# Designing a Minibinder for Thymidylate Kinase

The target is thymidylate kinase from Gammaproteobacteria, and the binder is a 66-residue minibinder.

Target sequence: MRELLLAKREEAVDPTAELLMVFAARAQHLAQVIVPALDRGEWVICDRFTDATYAYQGGGRQLDRSLIEQLEKTVQGELRPDKVLLLDLDPEIGLQRAARTGAADRFESEHLAFFHRVRDAYRERAEASPSHYAIVDASQSLGRVQQDLGRELEHLL

Starting binder sequence, the first parent sequence: QDFFDIIKFIVKFLRERMKEKGKKKRKFYIFFDGGTIIKVDDDGVEDFDFDDDDDDFVVYILIKKR

Structure prediction before any mutation:
């Protein structure tokens, strides 16, 4: 999946094609790893799942939400995370941190608008389902972030 | 780096709290969107190279069965 996206560097990646590739990879990972692990009673921790697709492809790329909902149902059925931990960060702070690693800054205004739409989409989903979402302020020190995470994780036990 | 430390914290926290409650240890799978899969047994989380995808730092927990 990643190689297909990289191979198209000379051409713009179509947003619908990107969405389909994301869900294709998700379907494969669900079948090979996630569902078997859950069937054995094991816990699965992901760094991204379908909430990221709503945020990036829905909010960021502005694709139709109903299309994402159809793919979600097709690929996942009723499988949803029991808990989502959103490590929320102001996009301007995130870009400043990335700039220390050599990230380009000439397209800053358009990148910021994209990331603000992504953040807004995540926060909208969190507000719609506060029992399953926890928002943790990632601008805090690591120790404070860990404190907040511990408080939220206790609910799963 | 901070994201990796957060994942280690989550696994350690859950294991310690399960032990304190007398529950059985559970295996954890850590799944990264880049396709990297880490199985976490009793020996802890192995070190790994993580792609520098720094946009949102979201961590999901999928627990289907009790």
């Amino acid at each position: 999946m990643r190689e297909l996206l990289l191979a198209k560097r000379e051409e713009a990646v179509d947003p619908t094609a990107e969405l389909l590739m994301v869900f294709a990879a998700r379907a494969q990972h669900l079948a090979q790893v996630i569902v078997p692990a859950l069937d054995r009673g094991e816990w699965v921790i992901c760094d991204r799942f379908t909430d990221a697709t709503y945020a990036y492809q829905g909010g960021g790329r502005q694709l139709d939400r109903s299309l994402i909902e159809q793919l979600e149902k097709t690929v996942q059925g009723e499988l949803r995370p029991d808990k989502v931990l959103l490590l929320d960060l102001d996009p301007e702070i995130g870009l400043q941190r990335a700039a220390r690693t050599g990230a380009a800054d000439r397209f800053e205004s358009e990148h910021l608008a994209f990331f603000h739409r992504v953040r807004d989409a995540y926060r909208e989903r969190a507000e719609a389902s506060p029992s399953h979402y926890a928002i943790v302020d990632a601008s805090q020190s690591l120790g404070r972030v860990q404190q907040d995470l511990g408080r939220e994780l206790e609910h799963l036990l | 780096q901070d994201f990796f430390d957060i994942i280690k914290f989550i696994v350690k926290f859950l294991r310690e709290r399960m032990k304190e409650k007398g529950k059985k240890k559970r295996k954890f799978y850590i799944f990264f969107d880049g396709g990297t899969i880490i199985k976490v047994d009793d020996d802890g989380v192995e070190d790994f190279d993580f792609d520098d995808d720094d946009d949102d730092f979201v961590v999901y927990i999928l627990i289907k069965k009790r």

Every structure and every verdict on binding here is computed from predicted models; nothing was measured in a laboratory.

## 1. K21M with K23Y

On the binder's first helix, Lys21 forms a salt bridge with target Glu154 and packs against target Leu157. Lys23, in the following loop, hydrogen-bonds to the backbone of Leu157. What happens when both lysines become uncharged?

Result: The pair is predicted to be neutral, so the parent sequence stays. Met21 keeps Leu157 but loses the salt bridge, and Tyr23 finds no lasting partner. Binder Arg17 still pairs with Glu154, which may cushion the loss.

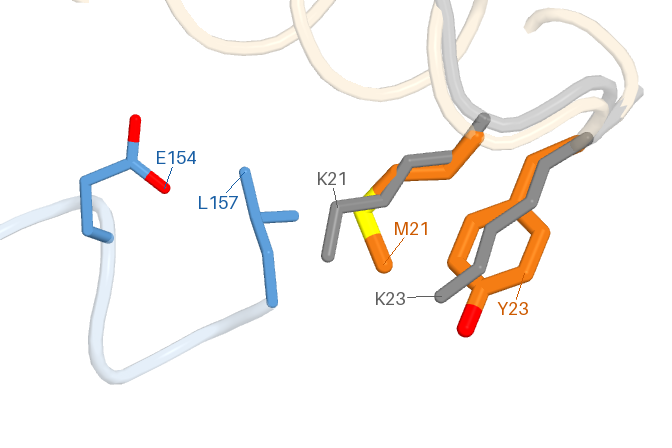
K21M and K23Y near target Glu154 and Leu157, with old side chains gray, new ones orange and target residues blue. Here and below, any dashes link polar atoms that lie close in one sampled model; the text follows the consensus of the predictions, so the two can differ.

## 2. F9W with D52L

Binder Phe9, on the first helix, lies against target Gln146, Leu149 and Gly150. Asp52 sits in an acidic binder loop and has no steady target contact. Does a larger aromatic at 9, together with a leucine at 52, change the prediction?

Result: This design is predicted to be helpful and becomes the parent sequence. Trp9 keeps all three contacts, while Leu52 still touches nothing steadily. Trp9's larger aromatic surface may contribute, but the two substitutions are not separated.

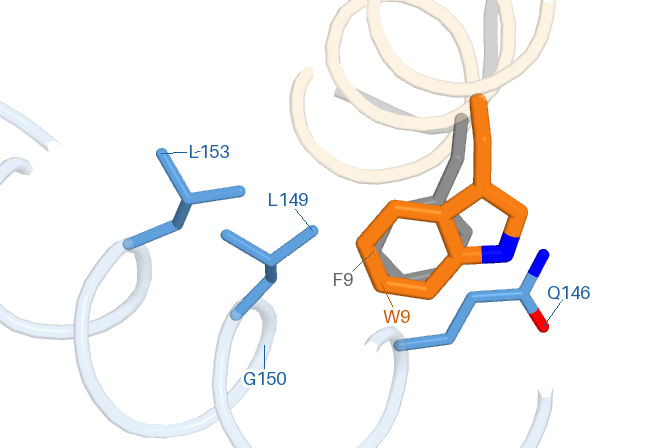
F9W beside target Gln146, Leu149, Gly150 and Leu153.

## 3. F32D with Y60N

Phe32, on the binder's first strand, packs on target Asp47. Tyr60, on its third strand, touches Cys46, Asp47, Arg48, Phe49, Asp51, Pro81 and Val84, pairs backbone to backbone with Cys46, and hydrogen-bonds to the backbone of Ala52. Can both aromatics be given up?

Result: Together they are predicted to be harmless but no improvement, and the parent sequence is kept. Asp32 now sits near Asp47, a like charge. Asn60 retains the Cys46 pairing and packs on Cys46, Phe49, Pro81 and Val84. The contacts do not explain why the losses cost so little.

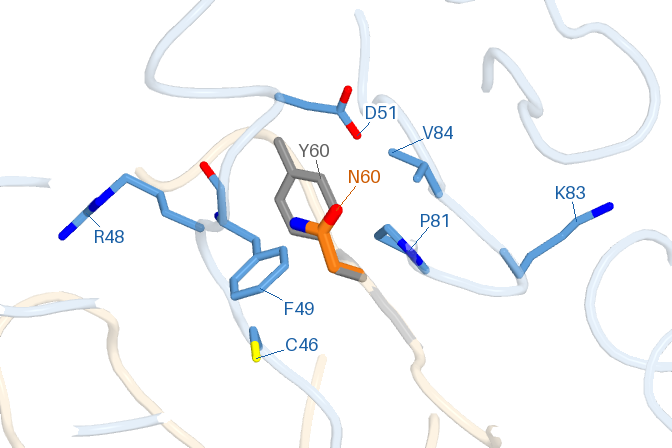
Y60N among target residues including Cys46, Phe49, Pro81 and Val84.

## 4. F3P with K65F

Phe3, near the start of the binder's helix, packs on target Asp47 and Leu87. Lys65, near the chain's end, only brushes Val35, Leu38 and Asp39. What if the first becomes proline and the second phenylalanine?

Result: Neutral is the prediction, and the parent sequence stands. The binder shifts in its modelled pose. Pro3 loses its contacts, whereas Phe65 packs on Trp43, Asp82 and Leu156 and makes a backbone hydrogen bond to Asp82. The new hydrophobic contact may offset the lost one.

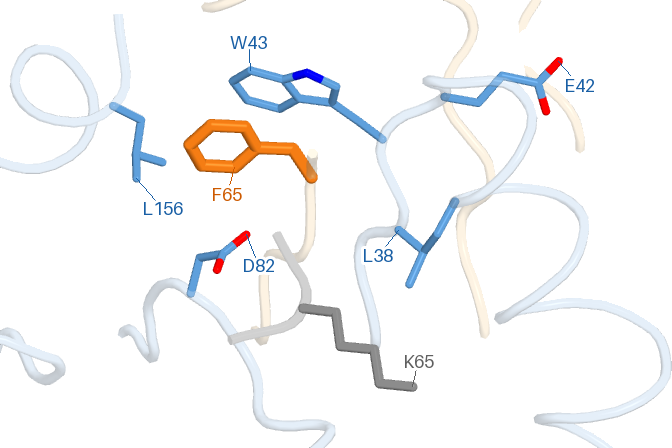
K65F near target Trp43, Asp82 and Leu156, with the old binder laid onto the new pose.

## 5. Y60N with I63K

Tyr60 has the same broad set of contacts as before. Binder Ile63, in the loop after the third strand, packs on target Trp43, Asp82 and Leu156, with a backbone hydrogen bond to Asp82. Is Y60N any different when a lysine arrives at 63?

Result: The combination is predicted to be helpful, and both substitutions enter the parent sequence. Asn60 keeps Cys46, Phe49 and Pro81. Lys63 keeps Trp43, Asp82 and the backbone bond, though not Leu156. A positive charge near acidic Asp82 is a plausible benefit, but the pair shares the credit.

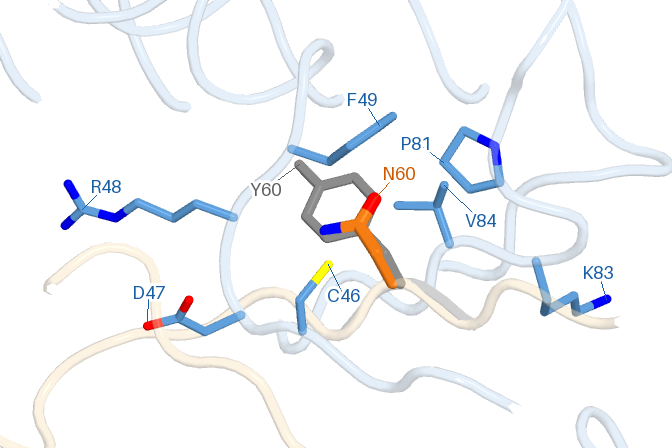
Y60N near target Cys46, Phe49, Pro81 and neighboring residues.

## 6. F28H with Y29A

These neighbors lie on the binder's first strand. Phe28 packs on target Trp43 and Ile45. Tyr29 packs on Val33, Ala37 and Glu42, hydrogen-bonds to Arg40, and pairs through its backbone with Trp43 and Ile45. Can a smaller, more polar pair hold the strand?

Result: The design is predicted to be harmful, and the parent sequence remains. His28 merely grazes Trp43; Ala29 keeps one backbone pairing, with Trp43, and no side-chain packing. Lost hydrophobic surface is the likely reason.

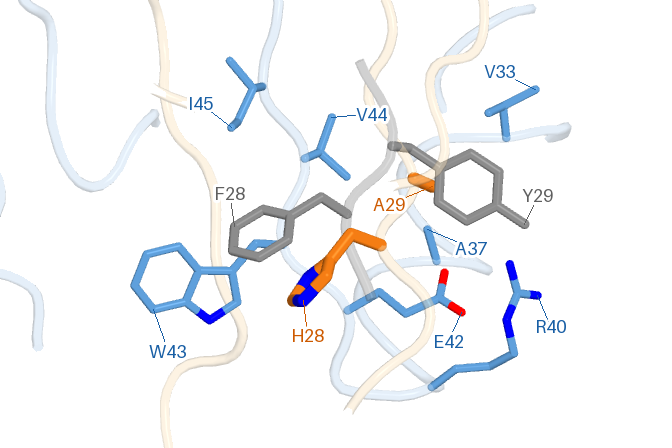
F28H and Y29A facing target residues including Val33, Ala37, Trp43 and Ile45.

## 7. K21R with Y29L

Lys21 again offers its salt bridge to target Glu154 and its packing on Leu157. Tyr29 again spans Val33, Ala37, Glu42 and Arg40. How does the prediction respond to arginine at 21 and leucine at 29?

Result: Helpful, by prediction, so both changes are carried forward. Arg21 keeps the earlier contacts and adds a hydrogen bond to the backbone of Leu157. Leu29 gives up Glu42 and Arg40 but packs on Val33, Ala37 and Val44, keeping both backbone pairings. A nonpolar side chain probably suits those nonpolar neighbors, though Arg21 may also contribute.

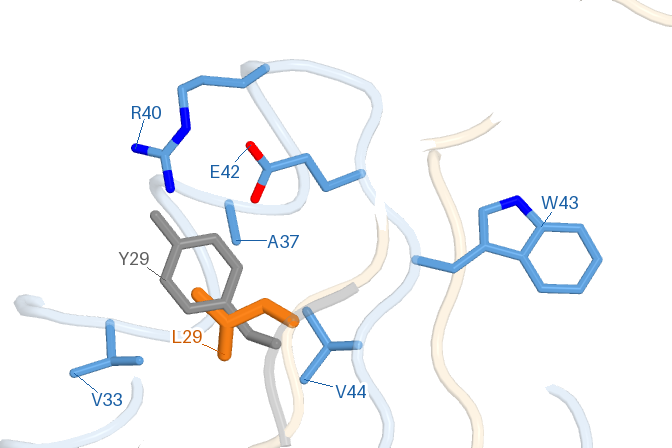
Y29L beside target Val33, Ala37, Trp43 and Val44.

## 8. R26K with K63R

Arg26, in the loop before the binder's first strand, packs on target Trp43 and hydrogen-bonds to the backbone of Gly41. Lys63 packs on Trp43 and Asp82. Both substitutions keep the positive charge; does the choice of residue matter?

Result: It is predicted to be neutral, leaving the parent sequence unchanged. Lys26 loses the Gly41 bond. Arg63 gains a salt bridge with Asp82, packing on Leu156 and a hydrogen bond to that leucine's backbone. Elsewhere, binder Asp54 loses a salt bridge with target Arg48, so gains and losses may balance.

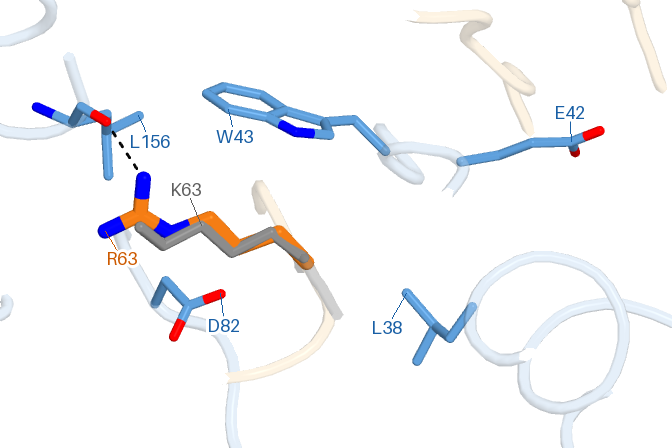
K63R near target Trp43, Asp82 and Leu156.

## 9. I10T with F57Y

Ile10, on the binder's helix, packs on target Leu153. Phe57, just before the third strand, packs on Leu87 and pairs with its backbone. Each substitution introduces a hydroxyl group. Is that tolerated?

Result: The pair is predicted to be harmful and is not adopted. Yet the contact list does not change at either position, so it gives no direct explanation. The added polarity beside two leucines is a possible cause.

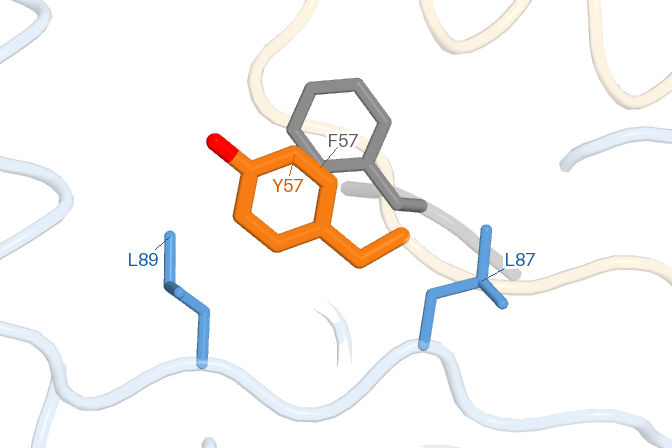
F57Y beside target Leu87 and Leu89.

## 10. L62F with K64P

Leu62, on the binder's third strand, packs on target Leu38, Phe49, Leu79 and Pro81 and pairs with the backbone of Val44. Lys64, just beyond, only grazes Leu38 and Asp39. What do a larger aromatic and a proline do here?

Result: Both join the parent sequence, since the design is predicted to be helpful. Phe62 keeps every contact and adds packing on Val44 and Arg80. Pro64 settles against Gly41, Glu42 and Trp43. Greater nonpolar surface probably helps, but the individual shares are unknown.

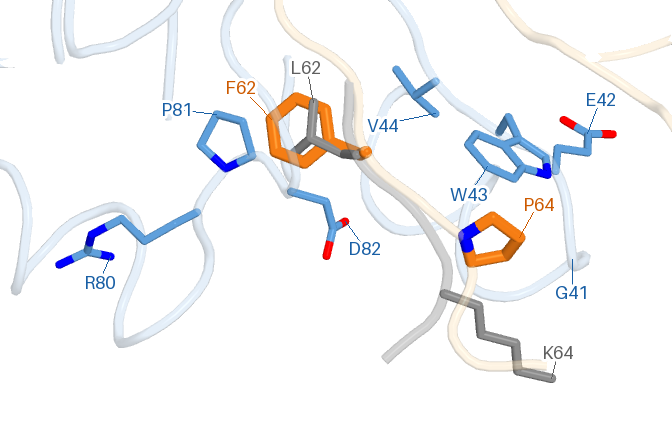
L62F and K64P near target residues including Trp43, Val44, Arg80 and Pro81.

## 11. I10V with K65F

Ile10 still packs on target Leu153, and Lys65 has no steady partner. Does trimming the first while enlarging the second alter the balance?

Result: No real change is expected; the pair is predicted to be harmless, and the parent sequence stays. Val10 keeps Leu153. Phe65 packs on Leu38, Asp39 and Leu79 and pairs with the backbone of Leu38, but these added contacts bring no predicted gain. The contacts do not show why.

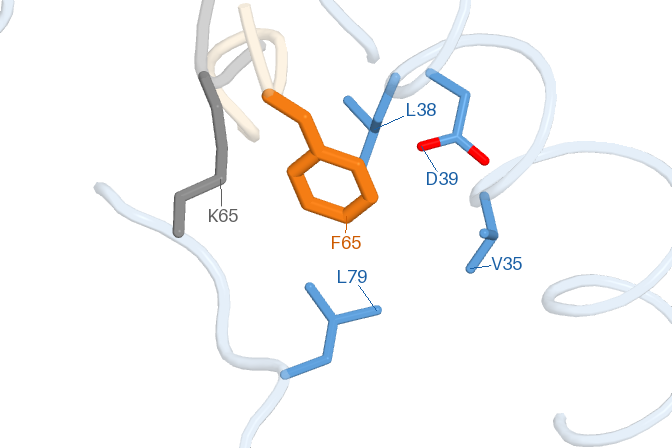
K65F near target Val35, Leu38, Asp39 and Leu79.

## 12. R17A with I61V

Arg17, on the binder's helix, forms a salt bridge with target Glu154 and packs on Leu157. Ile61, on the third strand, packs on Trp43, Ile45 and Leu156 and pairs with the backbones of Asp82 and Lys83. How much does shortening both cost?

Result: Surprisingly little: the design is predicted to be neutral, and the parent sequence is retained. Ala17 scarcely reaches Leu157, and Arg21 loses its own salt bridge with Glu154. Val61 drops Ile45 but keeps its other contacts. Nothing in the contacts accounts for the tolerance of the lost charge pairs.

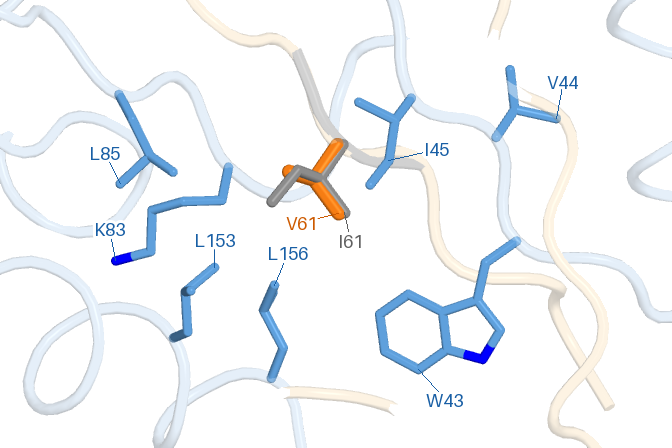
I61V among target residues including Trp43, Ile45 and Leu156.

## 13. I30Y with K63P

Ile30, on the binder's first strand, barely meets target Ile45. Lys63 packs on Trp43, Asp82 and Leu156, with a backbone hydrogen bond to Asp82 and a side-chain one to the backbone of Leu156. Would tyrosine and proline serve better?

Result: Much worse, in fact: the pair is predicted to be strongly harmful, and the parent sequence stays. Tyr30 gains Ile45 and Asp47, but Pro63 loses Leu156 and both hydrogen bonds. Leu29 also loses Val33, Ala37 and Val44. Removing a positive charge beside Asp82 may matter, although Tyr30 could share the blame.

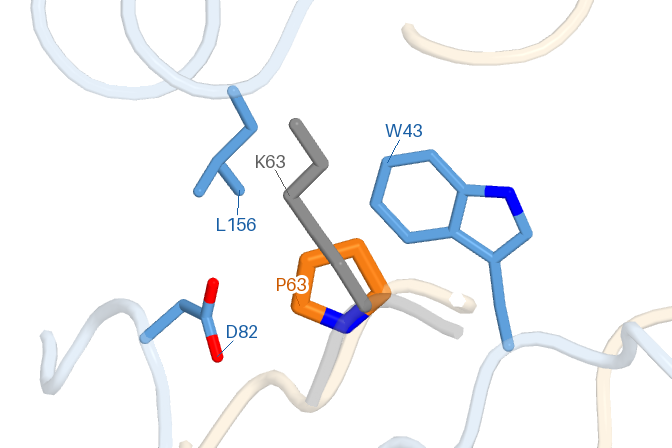
K63P near target Trp43, Asp82 and Leu156.

## 14. F28V with G34W

Phe28 packs on target Trp43 and Ile45; Gly34, in the loop after the first strand, touches nothing steadily. Can valine replace the aromatic while tryptophan extends the loop's reach?

Result: This design is predicted to be harmful, so neither substitution is kept. Val28 still meets both residues, and Trp34 only skims Asp47. Valine's smaller, nonaromatic surface against Trp43 is one likely weakness.

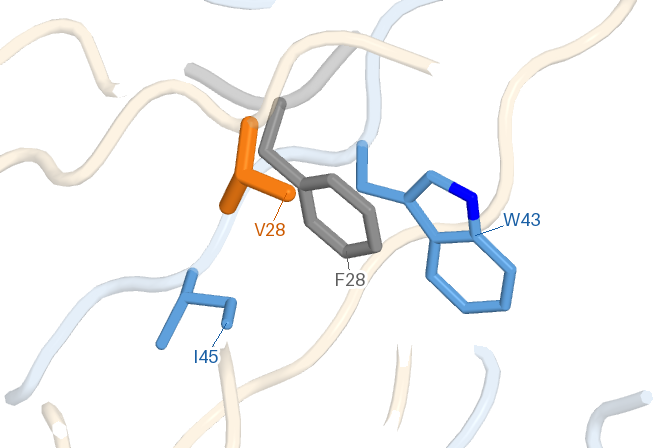
F28V against target Trp43 and Ile45.

## 15. I10V with F28L

Here Ile10, packed on target Leu153, is again shortened to valine. Phe28, facing Trp43 and Ile45, becomes leucine. Is a larger aliphatic residue enough at 28?

Result: The prediction is harmful, and the parent sequence persists. Val10 keeps Leu153, as it did in the neutral design with K65F. Leu28 loses Ile45, and neighboring Leu29 loses Ala37 and Val44. That points toward the missing aromatic at 28, without proving it.

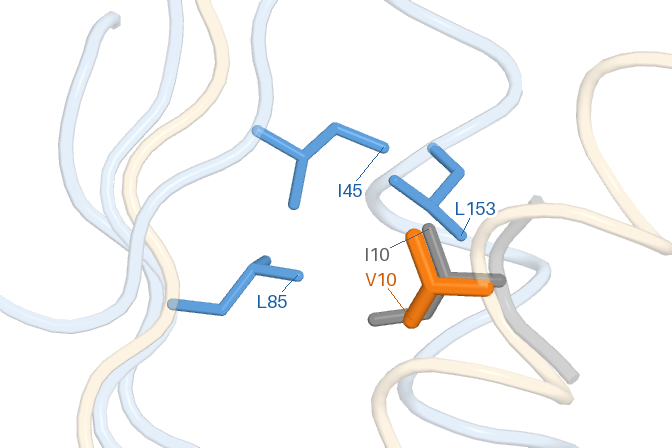
I10V near target Ile45, Leu85 and Leu153.

## 16. F3V with F31I

Phe3 packs on target Asp47 and Leu87. Phe31, on the first strand, packs on His29, Val33 and Cys46 and pairs with the backbone of Ile45. Do smaller hydrophobic residues suffice?

Result: Together they are predicted to be harmful, and the parent sequence is unchanged. Val3 hardly touches Asp47 and misses Leu87. Ile31 keeps His29 and gains Ile34, but loses Val33 and Cys46. Reduced side-chain size is the probable reason.

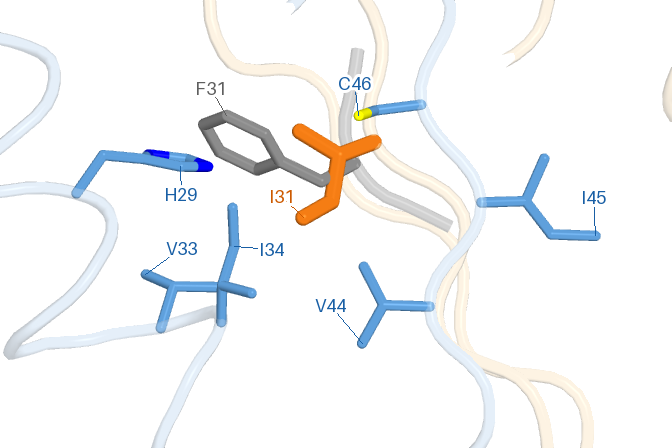
F31I among target residues including His29, Val33, Ile34 and Cys46.

## 17. F32V with I61N

Phe32 packs on target Asp47. Ile61 holds Trp43, Ile45 and Leu156 and pairs with the backbones of Asp82 and Lys83. What follows from a smaller residue at 32 and a polar one at 61?

Result: The design is predicted to be strongly harmful and is rejected. The modelled pose is a different one: Val32 moves to Leu85, Leu86, Leu87 and Tyr122, while Asn61 has no steady contact. A polar residue is probably a poor substitute for Ile61 among nonpolar neighbors, but F32V may contribute.

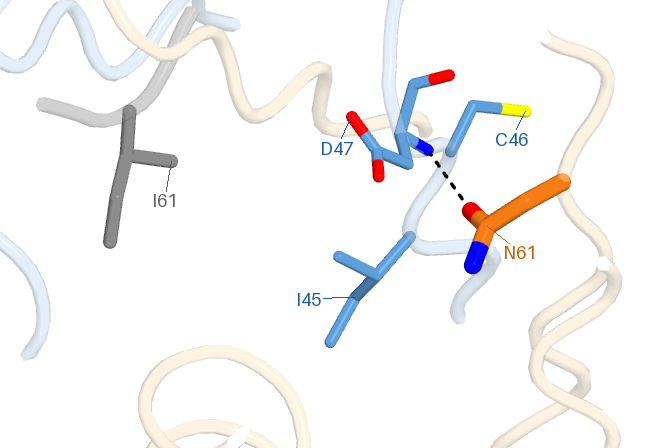
I61N near target Ile45, Cys46 and Asp47, with the old binder laid onto the new pose.

## The best design

The overall best is the parent sequence from design 10, carrying F9W, D52L, Y60N, I63K, K21R, Y29L, L62F and K64P. It is predicted to be far better than the starting sequence.

Final binder sequence: QDFFDIIKWIVKFLRERMKERGKKKRKFLIFFDGGTIIKVDDDGVEDFDFDLDDDDFVVNIFKPKR

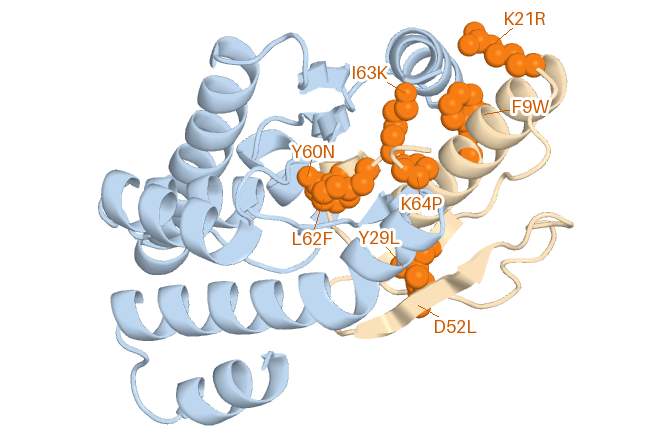
The whole final complex, with the target pale blue, the binder pale orange and side chains that differ from the start shown as orange spheres.

## What this target wants from a binder

The predictions favor a nonpolar helix face against target Leu149, Leu153 and Leu157, with Trp9 and Ile10 among its residues; valine at 10 appears tolerable. Positive charge at 17 and 21 suits Glu154, yet neutral designs lacking one or the other suggest that neither is indispensable.

On the first strand, keep Phe28 against Trp43 and Ile45: histidine, valine and leucine all appear in harmful pairs. Leucine at 29 suits Val33, Ala37 and Val44, whereas alanine looks too small. Phe31 also seems worth keeping.

On the third strand, position 61 calls for a branched aliphatic residue, isoleucine or valine, and 62 favors phenylalanine. Asparagine is acceptable at 60. Next to Asp82, position 63 favors lysine or arginine, and proline is best avoided there, though it fits well at 64.

Above all, avoid shrinking or polarizing the side chains that cover the target's nonpolar surface. Since substitutions came in pairs, these lessons are leanings, not proofs.